The starting design is a 71-residue minibinder that lies against a DUF4442 domain-containing protein. All structures and binding outcomes described here come from computation, and none has been measured.

Target sequence: MLILTPSKVKFAGTAGIKFEALEEHSSVLSLKNRFWVQNHIKGVHACGMALLAETATGSVIGMNVPDSCIPLLKSMTVEYLKVAKGDLKGVATLDEEQRRLIRESEKGELVVPVKITDSEGKEPIRATMLWAWIPRTRKAKAE

Starting binder sequence: GEEELEREMEELVEFARLFAENFSAGVRLISRLDEDKRIEAVIDYNPYTGKLRVRIFDKNGVLLKEREVEN

A model of the two together, with the target as the first chain:
């Protein structure tokens, strides 16, 4: 479910998310800080930070999910801790044990670790992204 | 005052609707005063019921206002 575009994700394209690196064990993404008003537009940038975390975790789990399965975000919890300064970086990781679980299980769920840091190296949010993977639809098989 | 709290509630509901429009998963958003400080607001969204719940707390953790709305 790297597909953030089929939904009405109004801020993904304007948020400026960029893939810096994508491997089976890690993803590194960046998000440019646009000149957004903190109080009213804090909500817009806050959505951008949550989207950065979702995209980072979704991309790395997607590198591991078998072709017979589809990943989907089951839930997210986002804590907004402080105002972000400058551009943002998102790094998601999967260790060998987590990668093995994803590849060897017909279905499952796990929290994909992610760290979102601002230009000063501080964490403006703490994000817990619970991902699942399930078999692709069985209805297509009937045809 | 009550007018300021109502305005804050309306802003949080509008913010929660942005998440409901963009994500089809369960969402919990937690606003804190500082990194390890007490929670000042919590937003919950249940995509199966379409309901949003917003709770606002004072600096001592006492619930100030709660609202449940449909998305």
């Amino acid at each position: 479910m790297l597909i953030l575009t089929p939904s009405k994700v109004k801020f993904a394209g304007t948020a400026g998310i960029k893939f810096e690196a994508l491997e089976e064990h890690s993803s590194v993404l960046s998000l440019k800080n646009r000149f957004w008003v903190q109080n009213h537009i804090k909500g817009v940038h806050a959505c951008g930070m949550a989207l950065l975390a979702e995209t980072a975790t979704g991309s790395v789990i997607g590198m591991n999910v078998p072709d017979s399965c589809i990943p989907l975000l089951k839930s997210m919890t986002v804590e907004y801790l402080k105002v972000a300064k400058g551009d943002l970086k998102g790094v998601a990781t999967l260790d060998e044990e987590q990668r093995r679980l994803i590849r060897e299980s017909e279905k499952g769920e796990l929290v994909v670790p992610v760290k979102i840091t601002d230009s000063e190296g501080k964490e403006p949010i703490r994000a817990t992204m619970l991902w699942a993977w399930i078999p692709r639809t069985r209805k297509a098989k009937a045809e | 005052g009550e007018e300021e709290l109502e305005r804050e509630m309306e802003e949080l509901v509008e913010f929660a609707r942005l998440f409901a429009e963009n994500f089809s998963a369960g969402v919990r958003l937690i606003s804190r005063l500082d990194e390890d400080k007490r929670i000042e607001a919590v937003i919950d969204y249940n995509p199966y019921t379409g309901k949003l719940r917003v709770r606002i707390f004072d600096k001592n953790g006492v619930l100030l206002k709660e609202r449940e709305v449909e998305n």

The binder's first strand pairs with a target strand, with G26, R28, I30 and R32 making backbone hydrogen bonds along target M76, V78 and Y80. Its first helix and the following loop rest on a largely nonpolar patch that includes target A46, C47, A50 and L51. Each mutant is made from the reference, the best design so far, and compared with it.

## Mutant 1: A25M

Binder A25, in the loop before the first strand, rests against target L73. Is binding tighter or looser after A25M?

Prediction: Looser, so the starting design remains the reference.

The mutant cannot be placed reliably on the target. Methionine may be too long for a position so near the paired strands.

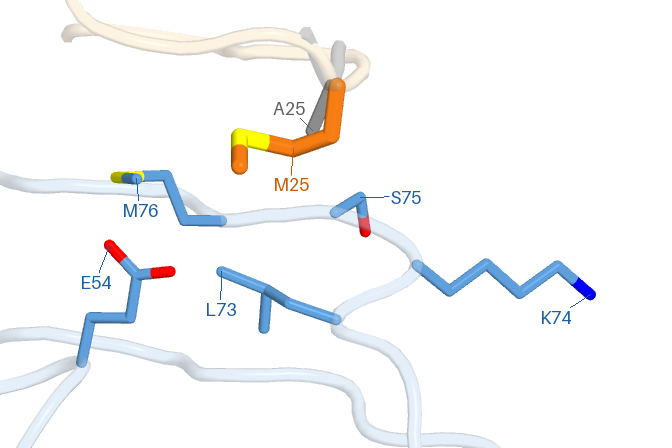
A25M is shown with the old side chain in gray, the new one in orange, and target E54 and L73 through M76 in blue. Throughout, dashed lines are the polar contacts of just the one model drawn; the discussion ignores those that don't recur across predictions.

## Mutant 2: A25S and I30K

Binder A25 touches target L73, while binder I30 pairs with the backbone of target V78 and Y80 and leans on E79. If built, would the A25S, I30K mutant beat the reference?

Prediction: Probably not; it would fall far short, and neither change is kept.

No dependable binding arrangement emerges, although lysine could in principle attract target E79. Both changes make a nonpolar contact polar, and either could be responsible.

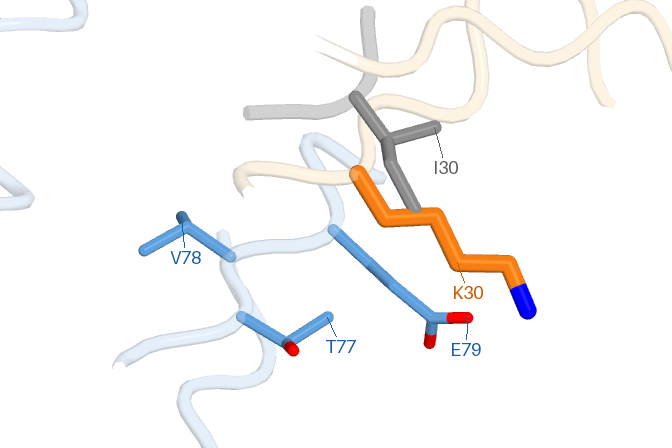
I30K appears beside target T77, V78 and E79.

## Mutant 3: N22F

Binder N22, on the first helix, only grazes target S7 and K8. How would you characterise the effect of N22F on binding?

Prediction: Neutral. Computed binding is about the same, and the reference keeps N22.

The phenylalanine lies against target S7, K8 and F11, with a backbone hydrogen bond to K8. Elsewhere, binder E35 loses its salt bridge to target K82, and binder R32 no longer sits near the like charge of target R126. These gains and losses may cancel.

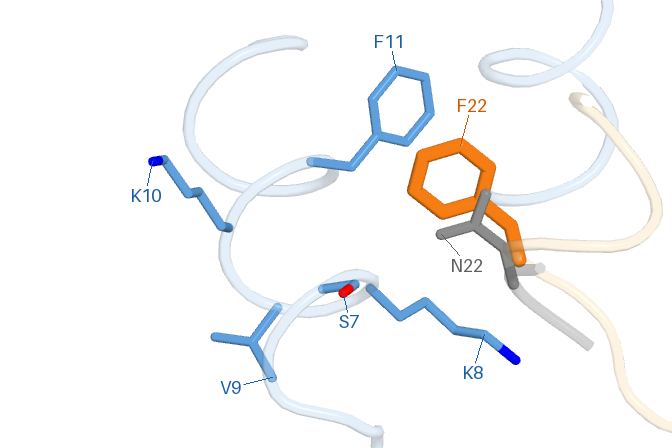
N22F is drawn with target S7 through F11.

## Mutant 4: F19W

Binder F19 reaches from the helix to target C47 and A50. Does F19W make binding tighter or looser?

Prediction: Much looser, so F19 stays.

The mutant has no well-defined position on the target. Tryptophan is still aromatic, but its larger double ring probably fits poorly against the target helix.

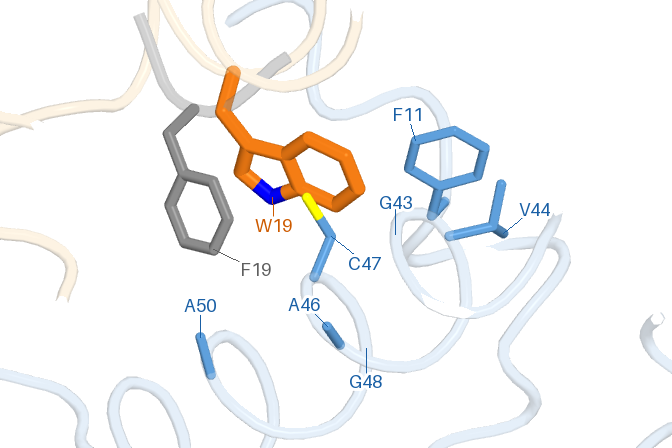
F19W is shown among target residues including F11, A46, C47 and A50.

## Mutant 5: F23M and I30H

Binder loop residue F23 contacts target L51, E54 and M76. Binder I30 touches target E79 and pairs with V78 and Y80. Would a mutant carrying F23M and I30H outbind the reference?

Prediction: Probably not; it is expected to be far weaker, and both changes are dropped.

The modelled complex is too uncertain to read. Methionine lacks the broad, flat ring, and histidine lacks isoleucine's strand-favoring branched shape, so either change might explain the loss.

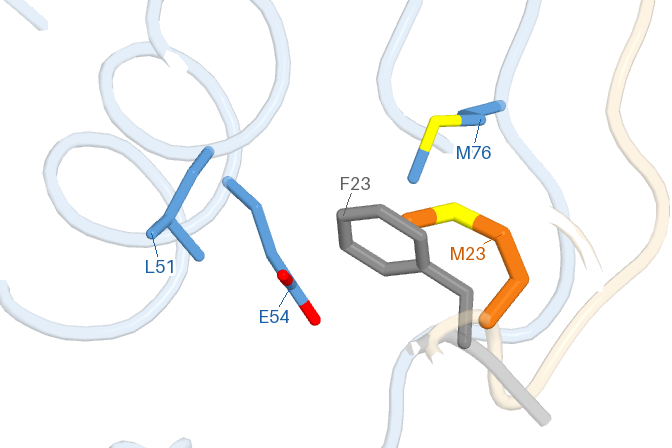
F23M appears with target L51, E54 and M76.

## Mutant 6: N22F and R32Q

Binder N22 brushes target S7 and K8. Binder R32 forms a salt bridge with target E79, pairs with the Y80 backbone, touches L81 and lies near the positive R126. What do N22F and R32Q together do to binding?

Prediction: The effect is strongly unfavorable, and the reference stands.

No reliable placement is found. Since N22F alone is neutral, suspicion falls on glutamine at position 32, or on the combination, though there are no contacts to show why.

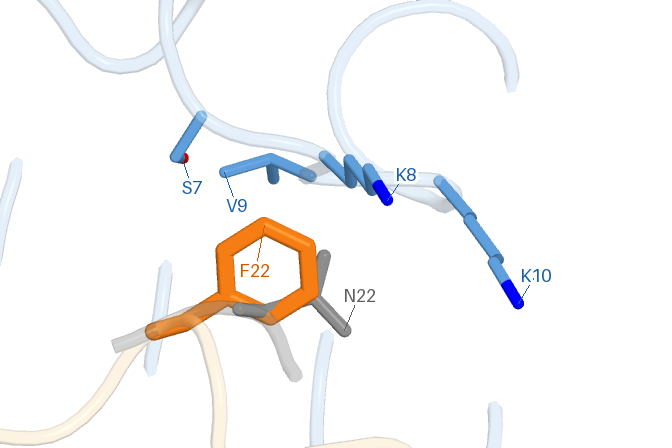
N22F is pictured near target S7, K8, V9 and K10.

## Mutant 7: F15E

Binder F15, on the helix, sits against target G43, A46 and Y80. Tighter or looser binding after F15E?

Prediction: Tighter. This mutant becomes the reference.

Glutamate only skims target A46, while binder F19 gains contact with that residue. Removing the bulky ring may let the helix settle better, since the new charge has no evident partner.

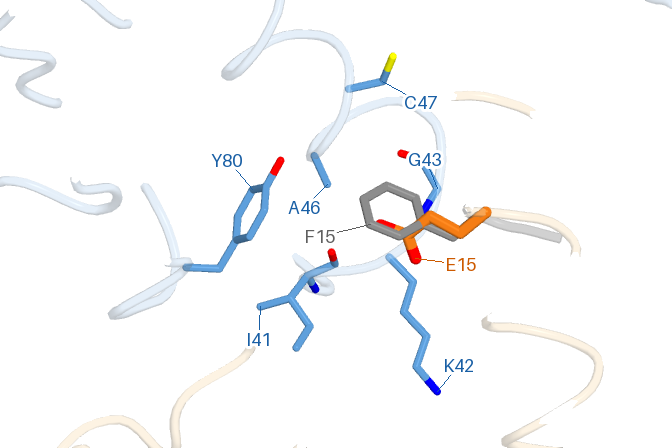
F15E is shown with target residues including I41, K42, G43, A46 and Y80.

## Mutant 8: R32P and I39L

Binder R32 still has its salt bridge to target E79, backbone bond to Y80 and contact with L81. Binder I39, on the second strand, has no consistent target contact. Once built, would the R32P, I39L mutant beat the reference?

Prediction: Most likely, yes, and both changes carry forward.

Proline lightly touches target H40 and Y80, binder S31 now rests on Y80, and L39 stays clear of the target. The old salt bridge is evidently dispensable here. Proline may usefully constrain the end of the strand, but its effect cannot be separated from that of I39L.

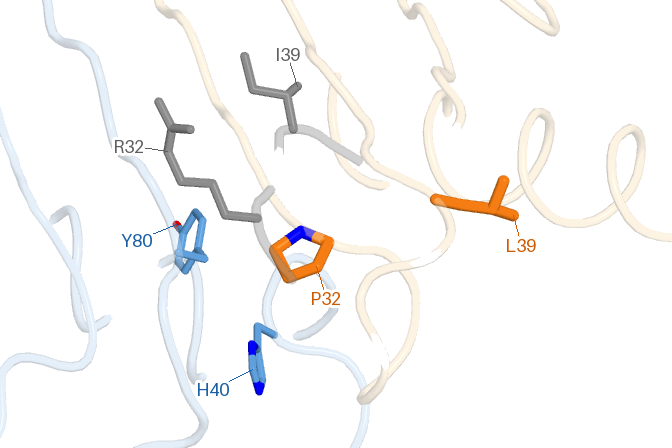
R32P and I39L are drawn with target H40 and Y80.

## Mutant 9: F19S

Binder F19 now contacts target A46, C47 and M76. How would you describe the effect of F19S on binding?

Prediction: Very unfavorable. Modelled binding suffers greatly, and F19 is retained.

No convincing complex forms in the model. Small, polar serine probably leaves this nonpolar patch uncovered. Taken with F19W, this suggests a site closely matched to phenylalanine.

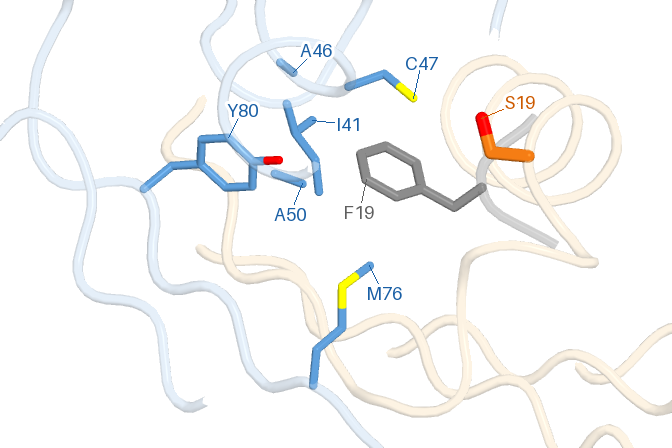
F19S appears among target residues including A46, C47, A50 and M76.

## Mutant 10: S24D

Binder S24 sits in the loop between F23 and A25, without lasting target contact. Does S24D tighten or loosen binding?

Prediction: It tightens binding, and D24 joins the reference.

Aspartate just reaches target L73, and binder L18 picks up contact with target C47. The change may steady the loop or suit nearby target lysines, although no salt bridge appears.

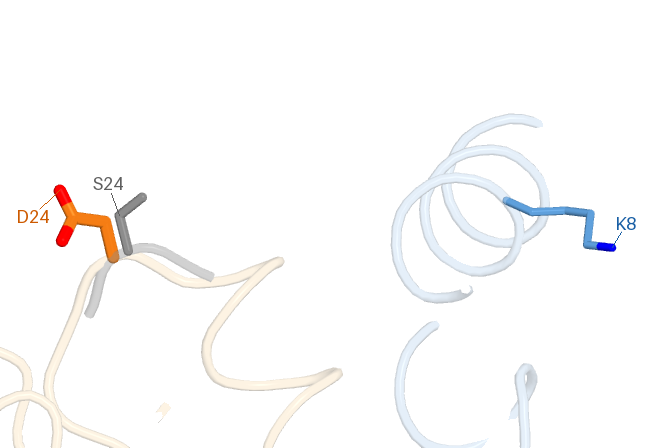
S24D is shown with target K8.

## Mutant 11: F23V and A25I

Binder F23 covers target A50, L51, E54 and M76, and binder A25 meets target L73. Would F23V with A25I bind better than the reference?

Prediction: Probably not; it would trail by a wide margin, so both changes are discarded.

The binder's placement becomes uncertain. Valine may underfill one space while isoleucine crowds another, but the pair does not reveal which matters more.

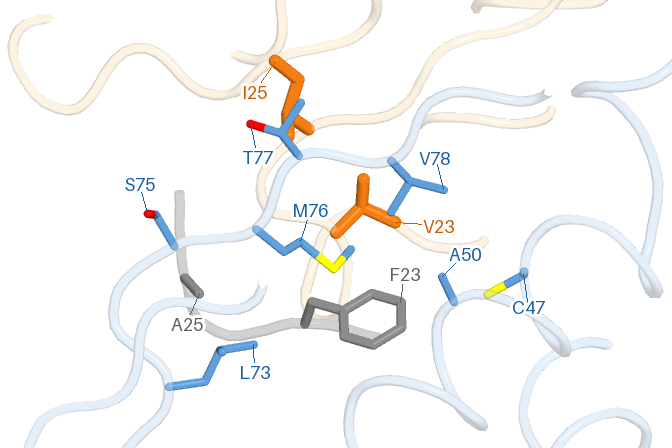
F23V and A25I are pictured with target residues including C47, A50, L73 and M76.

## Mutant 12: E15F and N22F

In the current reference, binder E15 makes no persistent target contact, and binder N22 rests on target C47. What is the effect of E15F with N22F?

Prediction: Unfavorable. Binding is expected to weaken, and E15 and N22 remain.

F15 contacts target I41, A46 and C47, and F22 contacts target S7, K8 and F11, but binder L18 loses target C47. The rings may hold the helix less favorably despite their added contacts. The earlier single changes point to F15 as the likelier cause.

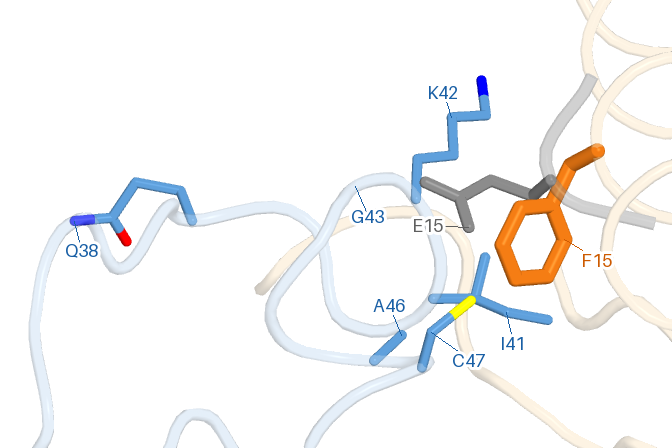
E15F is drawn near target residues including I41, A46 and C47.

## Mutant 13: R28H and L33H

Binder R28 pairs with the backbone of target M76 and V78 and lies across T77. Binder loop residue L33 has no regular target contact. Is binding tighter or looser with R28H and L33H?

Prediction: Far looser, leaving the reference unchanged.

There is no trustworthy bound structure to inspect. R28 lies in the middle of the paired strand, making it the more obvious suspect, but L33H could also disturb the binder's own fold.

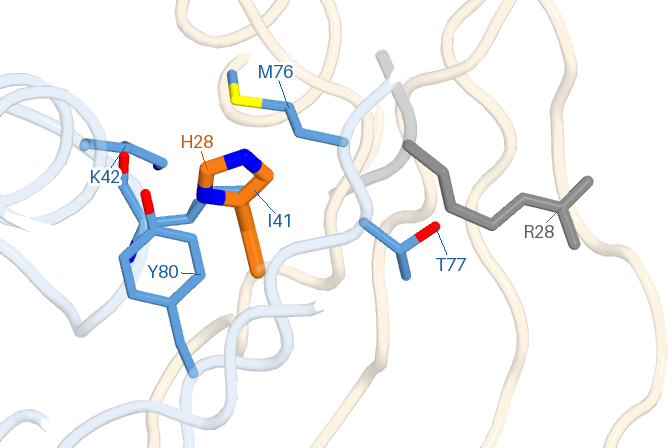
R28H appears with target I41, K42, M76, T77 and Y80.

## Mutant 14: E8Q and E11D

Binder E8 and E11 lie on the first helix, neither in steady contact with the target. If made, would the E8Q, E11D mutant surpass the reference?

Prediction: Most likely, yes. It becomes the reference.

Neither new residue engages the target, so contacts do not explain the gain. Reduced negative charge or a subtle adjustment of the helix might contribute.

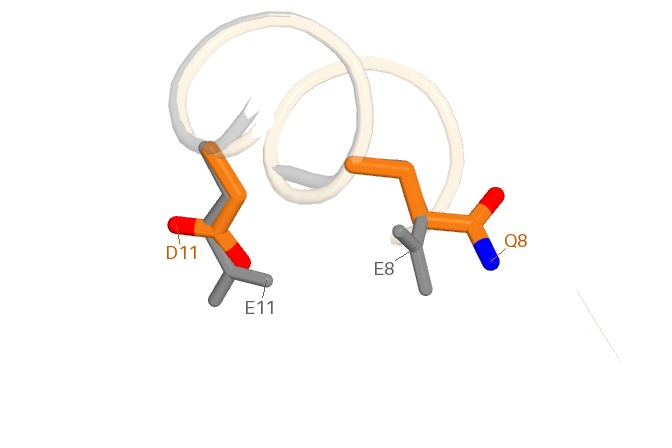
E8Q and E11D are shown, with no target residue near enough to draw.

## Mutant 15: A25T

The methyl group of binder A25 still rests on target L73. How does A25T affect binding?

Prediction: Very unfavorably. Computed binding drops sharply, and A25 stays.

Threonine still touches target L73 and hydrogen bonds to the backbone of L73, K74 and S75. However, binder F19 loses target A50, binder N22 loses target C47, and binder G26 loses its backbone bond to target K74. The larger side chain seems to gain local bonds at the expense of the wider fit.

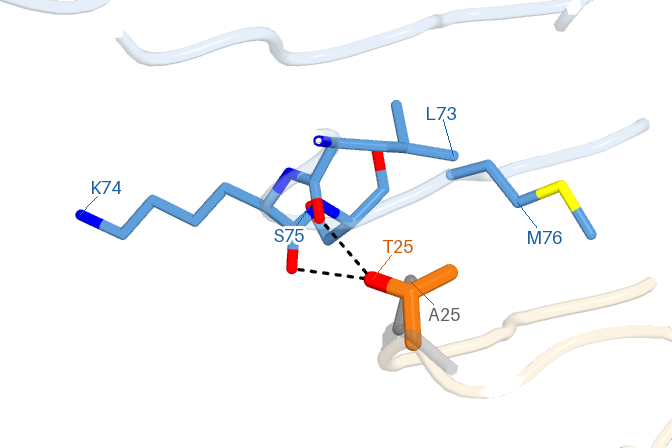
A25T is pictured beside target L73, K74, S75 and M76.

## Mutant 16: G26S

Binder G26 begins the first strand, making backbone hydrogen bonds to target K74 and M76. Tighter or looser binding after G26S?

Prediction: Looser, so the reference keeps G26.

Serine preserves those bonds and touches target S75, but the binder shifts and its L18 loses target C47. Even a small side chain here may push the helix out of place.

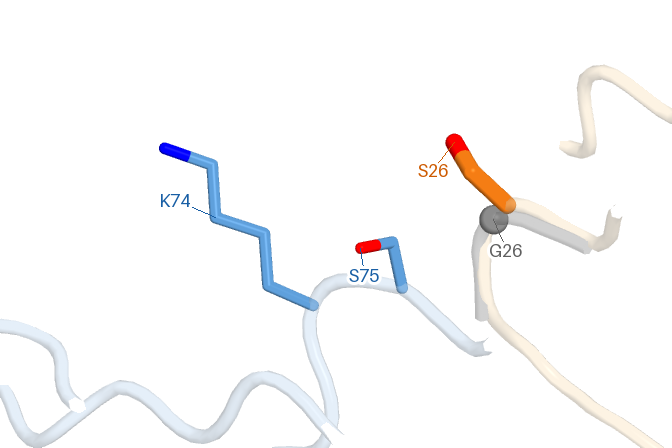
G26S is drawn with target K74 and S75.

## What the target favors

The best design overall is mutant 14, predicted to bind far better than the starting design. It carries E8Q, E11D, F15E, S24D, R32P and I39L.

Final binder sequence: GEEELERQMEDLVEEARLFAENFDAGVRLISPLDEDKRLEAVIDYNPYTGKLRVRIFDKNGVLLKEREVEN

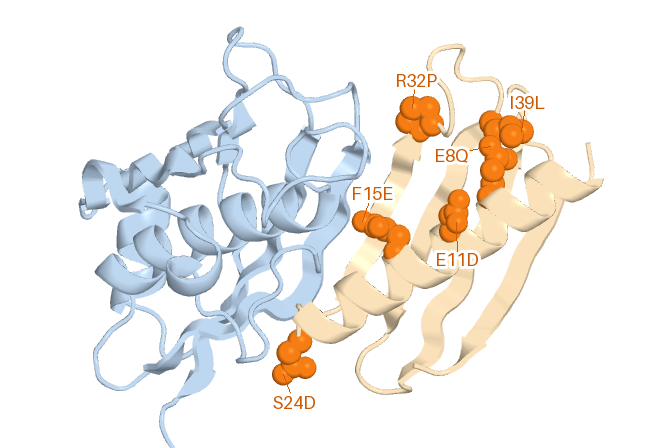
The whole final complex shows the target in pale blue and the binder in pale orange, with side chains that differ from the start as orange spheres.

The confidently modelled interface has two parts. Binder G26, R28 and I30 pair with the backbone of target K74, M76, V78 and Y80, supported by packing from binder V27, L29 and S31. Alongside, binder F19 and F23 cover the target helix around C47 and A50 and reach M76, while binder L18 and N22 flank target C47.

Within the binder, the predictions favor phenylalanine at 19, alanine at 25 and glycine at 26. They also support keeping aromatic F23, long R28 and branched I30, although these are changed only in pairs. At the margins, they prefer glutamate to phenylalanine at 15 and aspartate to serine at 24, and they favor R32P with I39L and E8Q with E11D as pairs. They argue against resizing the ring at 19, enlarging 25 or 26, and adding local contacts at the cost of helix packing or the central strand pairing.